# Nanobody design review: Spiroplasma UPF0122 protein HER12_01540

The target is UPF0122 protein HER12_01540 from Spiroplasma: MNSLHLEKVEHYYSLFALYHPLLTDKQQKYFREYFLNNLSLQEIAKSLKVSRNAVSDSLQKTMKLLDEYEKKLHLYKKYQARKKIYDKHLDSQFVLKLQEIDKI

The starting nanobody, numbered sequentially rather than by an antibody scheme: QVQLVETGGGLVQPGGSLRLSCTASGYILSTLSSNWVRQAPGKGLEWLSGILDYGGITYYVDSVKGRFTISRDNAKNTLYLQMNSLQPDDTAVYFCARRAILDSGGTKYYWGQGTQVTVSS

Predicted complex (target, then binder):
């Protein structure tokens, strides 16, 4: 196992944290089981009484949607850019207010 | 240069507890995530827990949930892992990993050198 798996997991989980309200409940559940709970496709399929292919297809579709949302909306990229600025000015009341807005 | 240093590993009996610390030296401008990862003898890397900066969301794999607690102290630039109810199969080298935003605009993972945890009678 190398660091590329961690990077992929973190990438999609970061996008998921931003965009999960745009996903169906099923998409969110499969994503959480696979990425957070580190379950295999077979374990998820067995637990939820669905085919392994159904789980795999759902995960692939979810990852594509997350990439598409980010390609169009750039919320994560914008968050990173704002954070780079905020972290240089942590004593600023303007930064604190902006961070609070970003939580909406 | 940014360096991550893990401390707090050691030998502990089954059922025991350890607290790992990971302190960043050098300046890390912005951290997007902080993570604990382990590698058991002869096995691959296993991600255990993380904190996403966005929302402050903490995550755990089920095998450690309820037993391990991740936390951070931003003033000390330190990440912690409290490990309770340790069992022999928790024996591994434990690494911290941080994803940071580079001044150049990209991101990069920084890894510590690891600390050994051995759970044995």
């Amino acid at each position: 196992m190398n660091s590329l798996h961690l990077e992929k997991v973190e990438h999609y989980y970061s996008l998921f944290a931003l965009y999960h309200p745009l996903l169906t409940d099923k998409q969110q559940k499969y994503f959480r089981e696979y990425f957070l709970n580190n379950l295999s496709l077979q374990e998820i399929a067995k637990s939820l009484k669905v085919s392994r292919n159904a789980v795999s297809d759902s995960l692939q579709k979810t990852m594509k949607l997350l990439d598409e949302y980010e390609k169009k909306l750039h919320l994560y990229k914008k968050y990173q850019a704002r954070k780079k600025i905020y972290d240089k000015h942590l004593d600023s009341q303007f930064v604190l207010k902006l961070q609070e807005i970003d939580k909406i | 240069q940014v360096q991550l240093v893990e401390t707090g590993g050691g030998l502990v009996q089954p059922g025991g507890s350890l607290r790992l610390s990971c302190t960043a030296s050098g300046y890390i401008l912005s951290t997007l995530s902080s993570n604990w990862v382990r590698q058991a003898p002869g096995k691959g890397l296993e991600w255990l827990s993380g904190i996403l900066d966005y929302g402050g969301i903490t995550y755990y794999v089920d095998s450690v949930k309820g037993r391990f607690t991740i936390s951070r102290d931003n003033a000390k630039n330190t990440l912690y892992l409290q490990m309770n109810s340790l069992q022999p199969d928790d024996t591994a080298v434990y690494f911290c990993a941080r994803r940071a935003i580079l001044d150049s605009g990209g991101t990069k993972y920084y890894w510590g050198q690891g600390t050994q945890v051995t759970v044995s009678s």

All structures and changes in binding are computed predictions, and none has been checked by experiment.

## The CDR loops along target Y79 to D87

The first candidate combines S30Y, L32Y, S33Y and D53W. Binder S30 and S33 hydrogen-bond to target D87 and E10 respectively, L32 rests on target Q80 and K83, and D53 has a hydrogen bond to target Y79 and a salt bridge to K83. The predicted interaction loses much of its strength against the parent sequence, here the starting design. No reliable pose emerges; the aromatics may be too bulky for these polar sites.

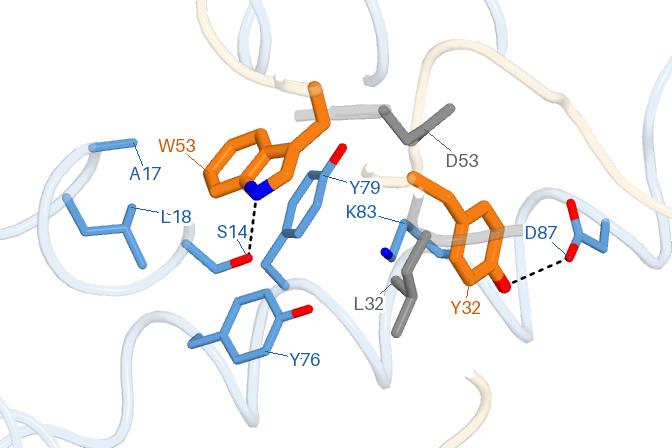
D53W and L32Y near target Y79, K83 and D87, with old side chains gray, new ones orange and target residues blue. Here and below, any dashes link polar atoms that lie close in one sampled model; the text counts only contacts that most of the models share.

L32Q and R99Q replace the leucine on target Q80 and K83 and an arginine grazing target E10, Y76 and Q80. If they go ahead, the parent sequence is expected to be by far the better binder. The candidate cannot be placed confidently, and losing either nonpolar packing or positive charge could be responsible.

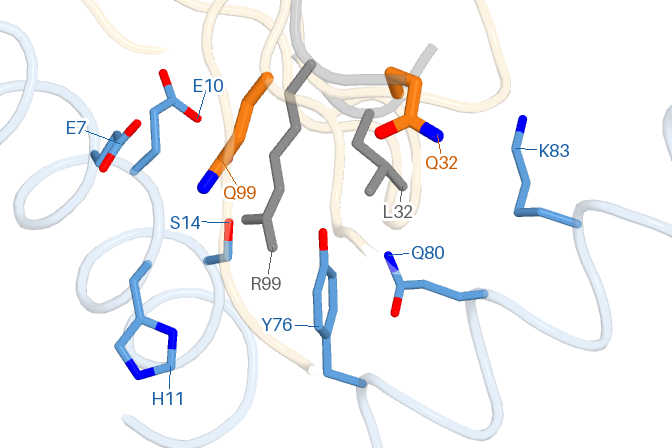
L32Q and R99Q near target E10, Q80 and K83.

I101S shortens a side chain lying against target Q80, K83 and K84, while S104D alters one with no lasting contact. The candidate's predicted affinity sinks below that of the parent sequence. Binder S101 only brushes target Q80 and K84, and binder D103 loses its backbone hydrogen bond to K84. Serine is plausibly too small to cover this surface.

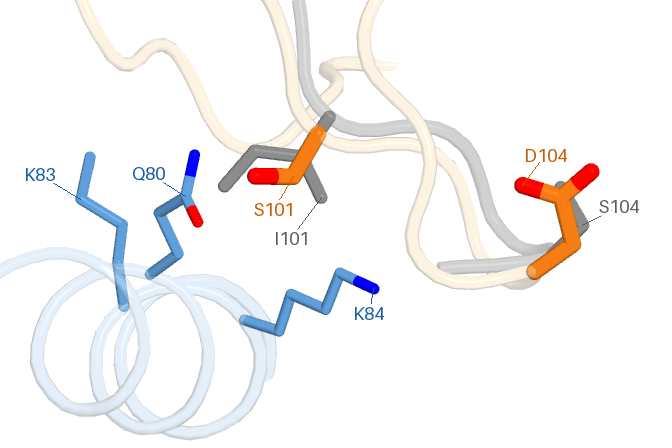
I101S and S104D near target Q80, K83 and K84.

S30Y and D53R replace the binder's partners for target D87 and for Y79 and K83. The computed binding call is a large loss. There is no dependable pose, though an arginine facing target K83 could turn attraction into repulsion.

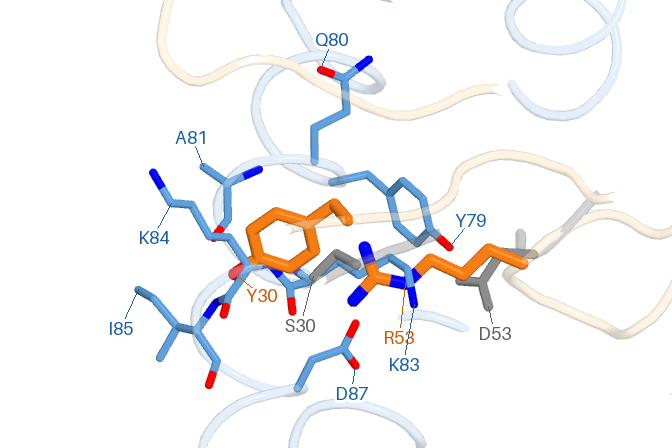
S30Y and D53R laid onto the parent's pose, near target Y79, K83 and D87.

The next candidate carries G56D, I101R, L102G and K108T. Binder I101 covers target Q80, K83 and K84, L102 skims K84, and the others make no consistent contact. Adding these mutations should, by prediction, make binding much weaker. The pose is uncertain, but arginine may sit poorly beside the target lysines.

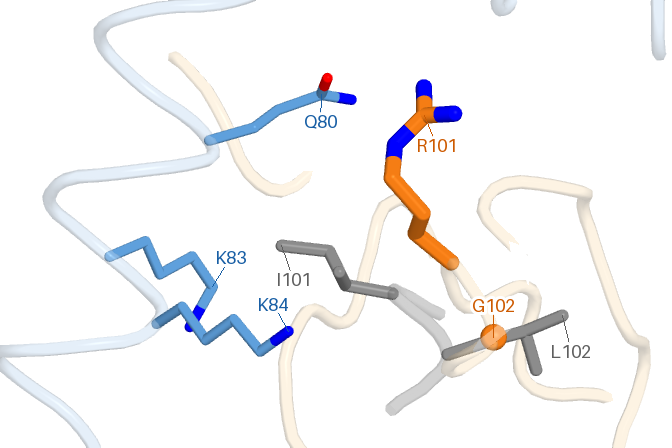
I101R and L102G near target Q80, K83 and K84.

## The target's A17 and L18 patch and its charged neighbours

L29V changes a residue with no stable contact, and Y54Q removes a ring lying on target A17, L18 and Y79. The modelled interaction keeps about the strength of the parent sequence, which is retained. Binder Q54 loses target A17 but still meets L18 and Y79 and keeps the backbone hydrogen bond to Y79, suggesting that the ring is dispensable.

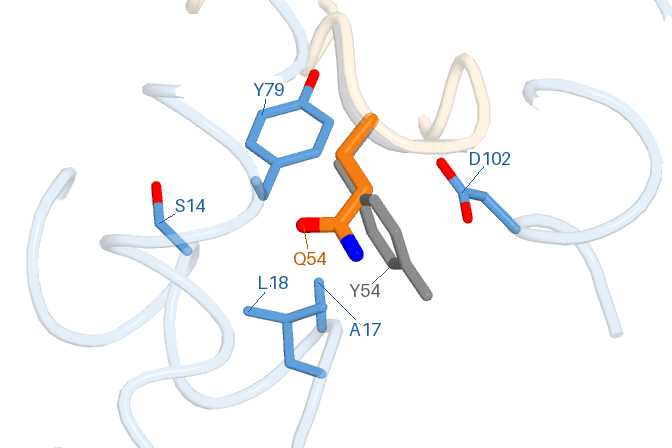
Y54Q near target A17, L18 and Y79.

Y54I replaces the same ring, and I101L reshapes the side chain on target Q80, K83 and K84. With both in place, the parent sequence is predicted to be outperformed as a binder. Binder I54 reaches target S14 as well as A17, L18 and Y79, while L101 keeps Q80 and K84. Elsewhere, binder I57 meets target Y13, and binder D62 and K65 hydrogen-bond to target N38 and the N37 backbone, although some other packing is lost. A compact nonpolar residue may seat CDR2 better. Both mutations are carried forward.

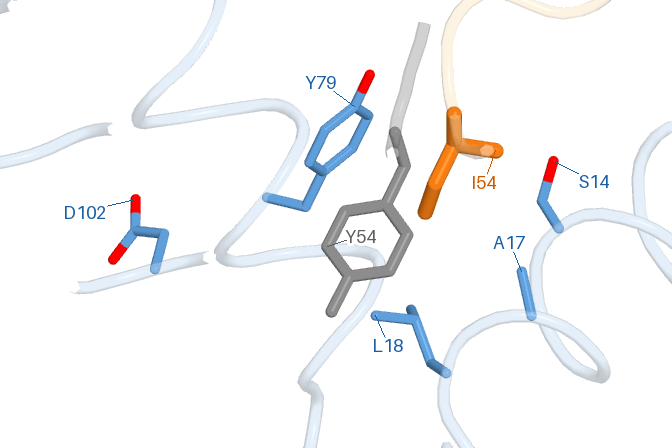
Y54I near target S14, A17, L18 and Y79.

L29S, I54Y, L101E and K108T alter both newly placed residues, along with L29, which grazes target D87, and K108, which has no regular partner. Predicted affinity falls far below that of the parent sequence. Without a trustworthy pose, the effects of the restored ring and the new charge are hard to separate.

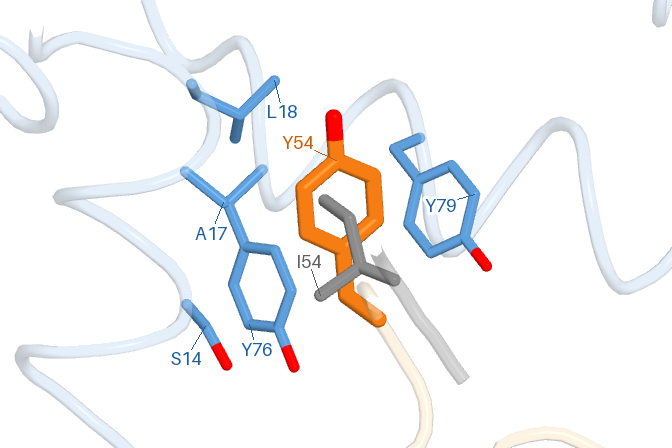
I54Y near target S14, A17, L18 and Y79.

L101R replaces the leucine on target Q80 and K84, and S104D changes an unengaged serine. The predicted binding call is a heavy loss. No convincing pose forms, which is consistent with position 101 preferring a nonpolar residue, although S104D may contribute.

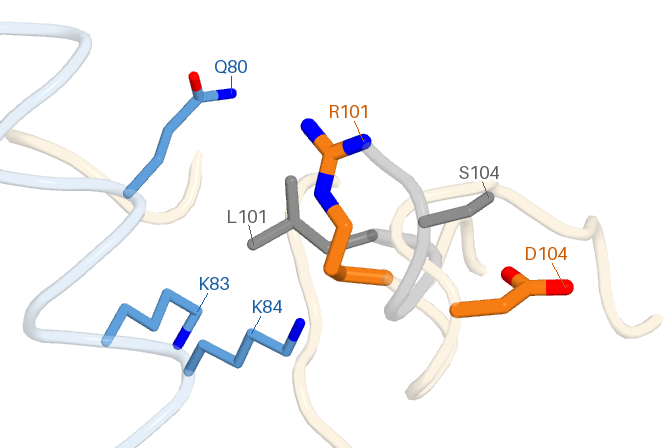
L101R and S104D near target Q80, K83 and K84.

L32I, S33T, R99D and L101K come together. Binder L32 lightly touches target Y76, Q80 and K83, S33 hydrogen-bonds to target E10, R99 meets target E7 and forms a salt bridge with E10, and L101 covers target Q80 and K84. Adding the set is expected to weaken binding greatly. The pose is unresolved, but an aspartate facing the target glutamates is a likely liability.

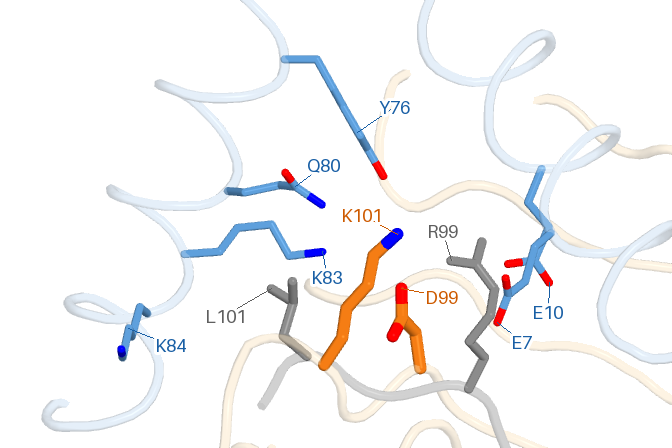
L101K and R99D near target E7, E10, Q80 and K84.

I54Y alone replaces the isoleucine on target S14, A17, L18 and Y79. The computed interaction loses strength against the parent sequence. The pose shifts: position 54 leaves target S14, binder I57 leaves target Y13, and binder D62 loses its bond to target N38. Some packing returns at target Q80 and K83, apparently too little to compensate. This comparison isolates a preference for isoleucine over tyrosine, probably one of shape.

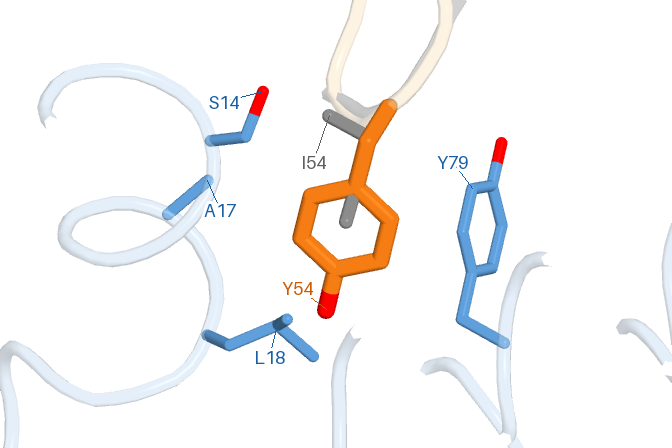
I54Y beside target S14, A17, L18 and Y79.

Another candidate joins S30M, T31D, I54N and Y109E. Besides I54 on its patch, it changes S30 on target K83 and D87, T31 with its backbone hydrogen bond to target K83, and Y109 on target S3 and E7. If it goes ahead, the parent sequence is predicted to remain much the better binder. No pose is credible, perhaps because several separate contacts are disturbed at once.

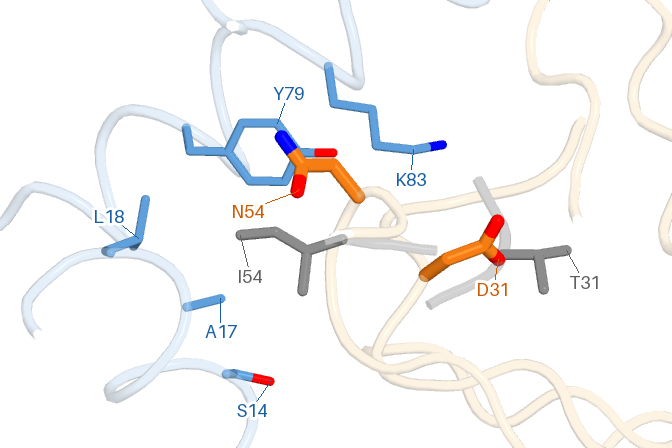
I54N and T31D near target A17, L18, Y79 and K83.

## CDR2, from target L36 to Y79

Y59R replaces a tyrosine that lies against target L6, E10 and Y13 and hydrogen-bonds to E10. The candidate's predicted affinity rises above that of the parent sequence. Binder R59 rests on target L36 and hydrogen-bonds to the backbone of target F35. Binder Y109 now bonds to target E10, and binder R99 gains a salt bridge with target E7, though the bond from binder D62 to target N38 goes. Arginine's reach and hydrogen-bond donors probably suit this edge of the site. Y59R is carried forward.

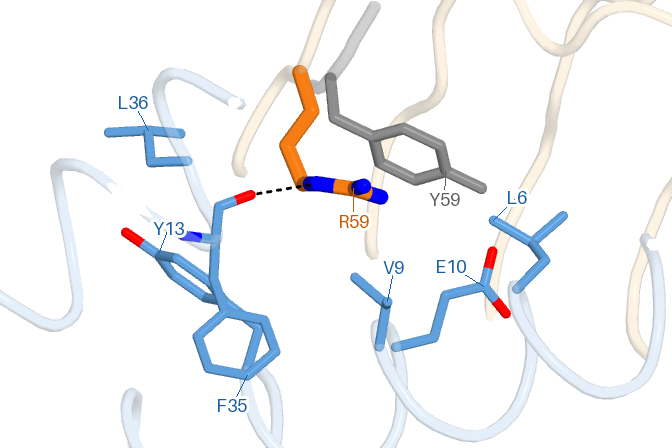
Y59R near target E10, Y13, F35 and L36.

D53P, I54Y, R59Y and L102D replace the binder's salt bridge to target K83, its isoleucine on the A17 patch, its arginine at target F35 and L36, and a leucine with a backbone hydrogen bond to target K84. The computed binding call is a large loss. No firm pose is available, but both reversions undo individually favorable mutations, and proline cannot form the salt bridge.

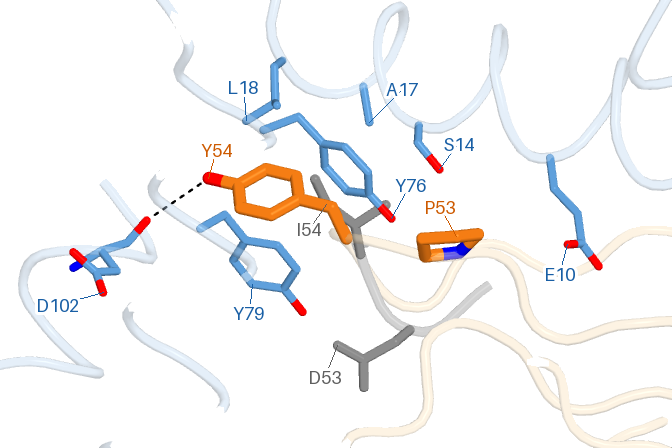
I54Y and D53P near target S14, A17, L18 and Y79.

I54W enlarges the residue on target S14, A17, L18 and Y79, and L101D puts a charge in place of the leucine on target Q80 and K84. Adding the pair is predicted to make binding far weaker. Binder W54 misses target S14, D101 forms a salt bridge with target K84 but leaves Q80, and binder R99 loses target E7. The new ion pair apparently cannot repay the lost contacts.

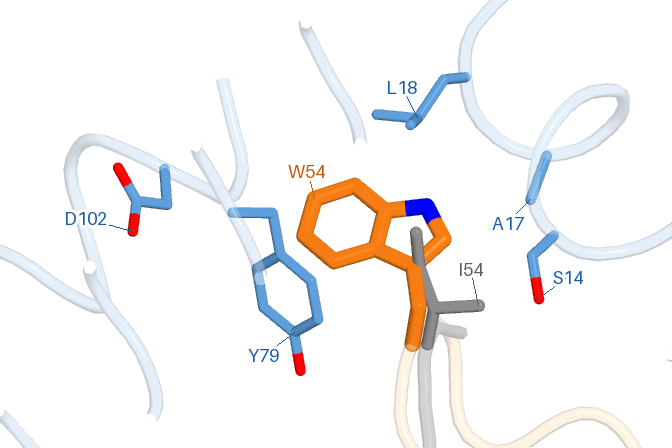
I54W near target S14, A17, L18 and Y79.

R59S shortens the side chain that reaches target F35 and L36. The modelled interaction is weaker than that of the parent sequence. Binder S59 hardly meets L36 and makes no bond to F35, supporting the idea that reach is part of arginine's advantage.

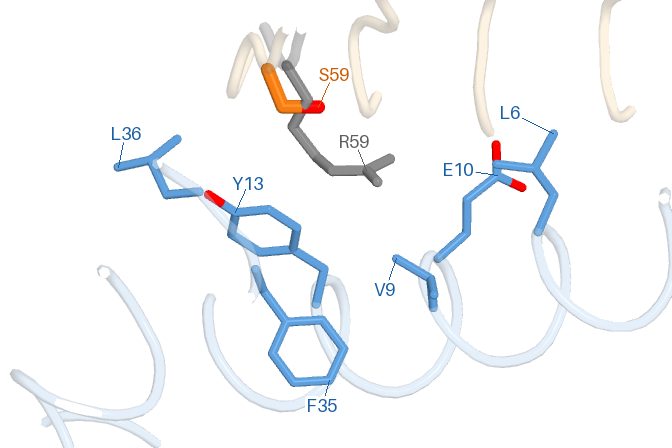
R59S near target Y13, F35 and L36.

## CDR1 and CDR3 around target E10, K84 and D87

L29Y, I54V, T107S and Y109T form the next candidate. Binder L29 and T107 graze target D87 and E7 respectively, I54 fills its patch, and Y109 lies on target L6 and bonds to E10. If these go ahead, the parent sequence is expected to bind far better. Binder Y29 gains target D87 and K88, and V54 keeps the patch and adds target Y76. However, T109 makes no lasting contact, and binder R99 loses its salt bridge to target E7. Removing Y109 is a plausible cause, though it is not tested alone.

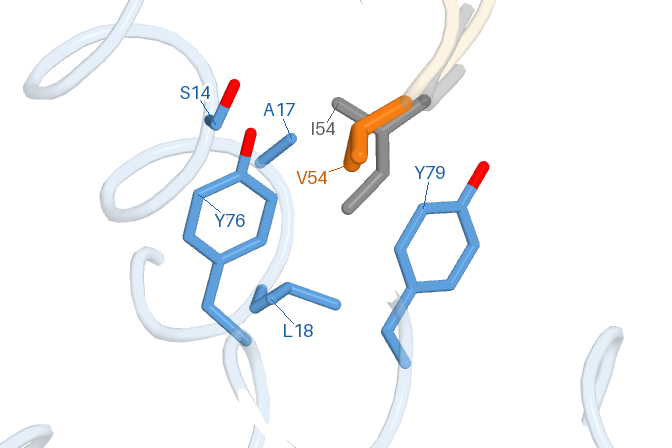
I54V near target S14, A17, L18, Y76 and Y79.

L29P, T31I, D103E and G105D all change residues in only glancing contact: L29 with target D87, T31 with target K83 and D87, and D103 and G105 with target K84. Predicted affinity climbs above that of the parent sequence. Binder D105 forms a salt bridge with target K84, E103 makes a backbone hydrogen bond to it, and binder Y109 regains target E7. Binder P29 and I31 make little or no contact. Pairing with the lysine while keeping L101 may explain the gain, but no mutation can be credited individually. All four are kept.

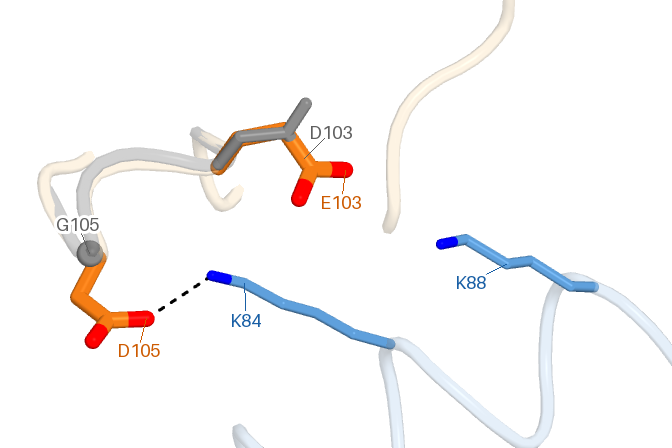
D103E and G105D near target K84 and K88.

## The whole interface

The best design carries L29P, T31I, Y54I, Y59R, I101L, D103E and G105D. It is predicted to bind far better than the starting nanobody, with a confidently modelled interface.

Its sequence: QVQLVETGGGLVQPGGSLRLSCTASGYIPSILSSNWVRQAPGKGLEWLSGILDIGGITRYVDSVKGRFTISRDNAKNTLYLQMNSLQPDDTAVYFCARRALLESDGTKYYWGQGTQVTVSS

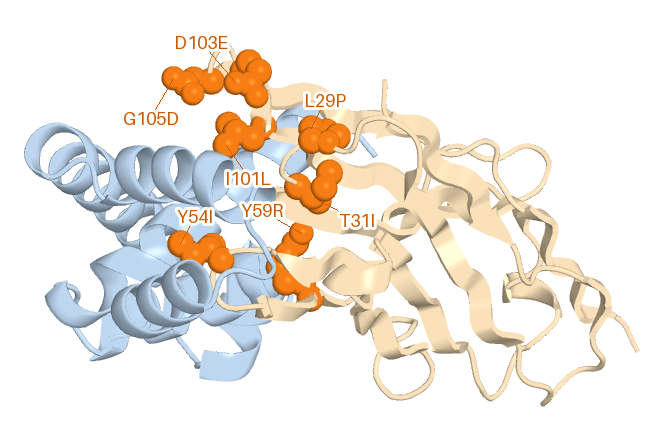
The final complex, with the target pale blue, the binder pale orange and side chains that differ from the start as orange spheres.

The predictions favor medium-sized aliphatic residues at two binder positions: isoleucine at 54, against target S14, A17, L18 and Y79, and leucine or isoleucine at 101, against target Q80 and K84. At binder position 59, beside target L36, they favor arginine over tyrosine or serine. Only the preferences at 54 and 59 rest on single mutations.

Around these contacts, the favored design matches the target's charges. Binder R99 pairs with target E7 and E10, binder D53 with target K83, and binder D105 with target K84. Small hydroxyl side chains at binder 30 and 33 bond to target D87 and E10, while binder Y109 covers target L6 and E7 and also bonds to E10.

The predictions disfavor candidates with large aromatics at binder 54, polar or charged residues at 101, bulky residues at 30, or replacements for D53, R99 or Y109, although most of that evidence comes from combined mutations. New charge pairs look most promising at loop positions that otherwise do little, where they leave the nonpolar packing intact.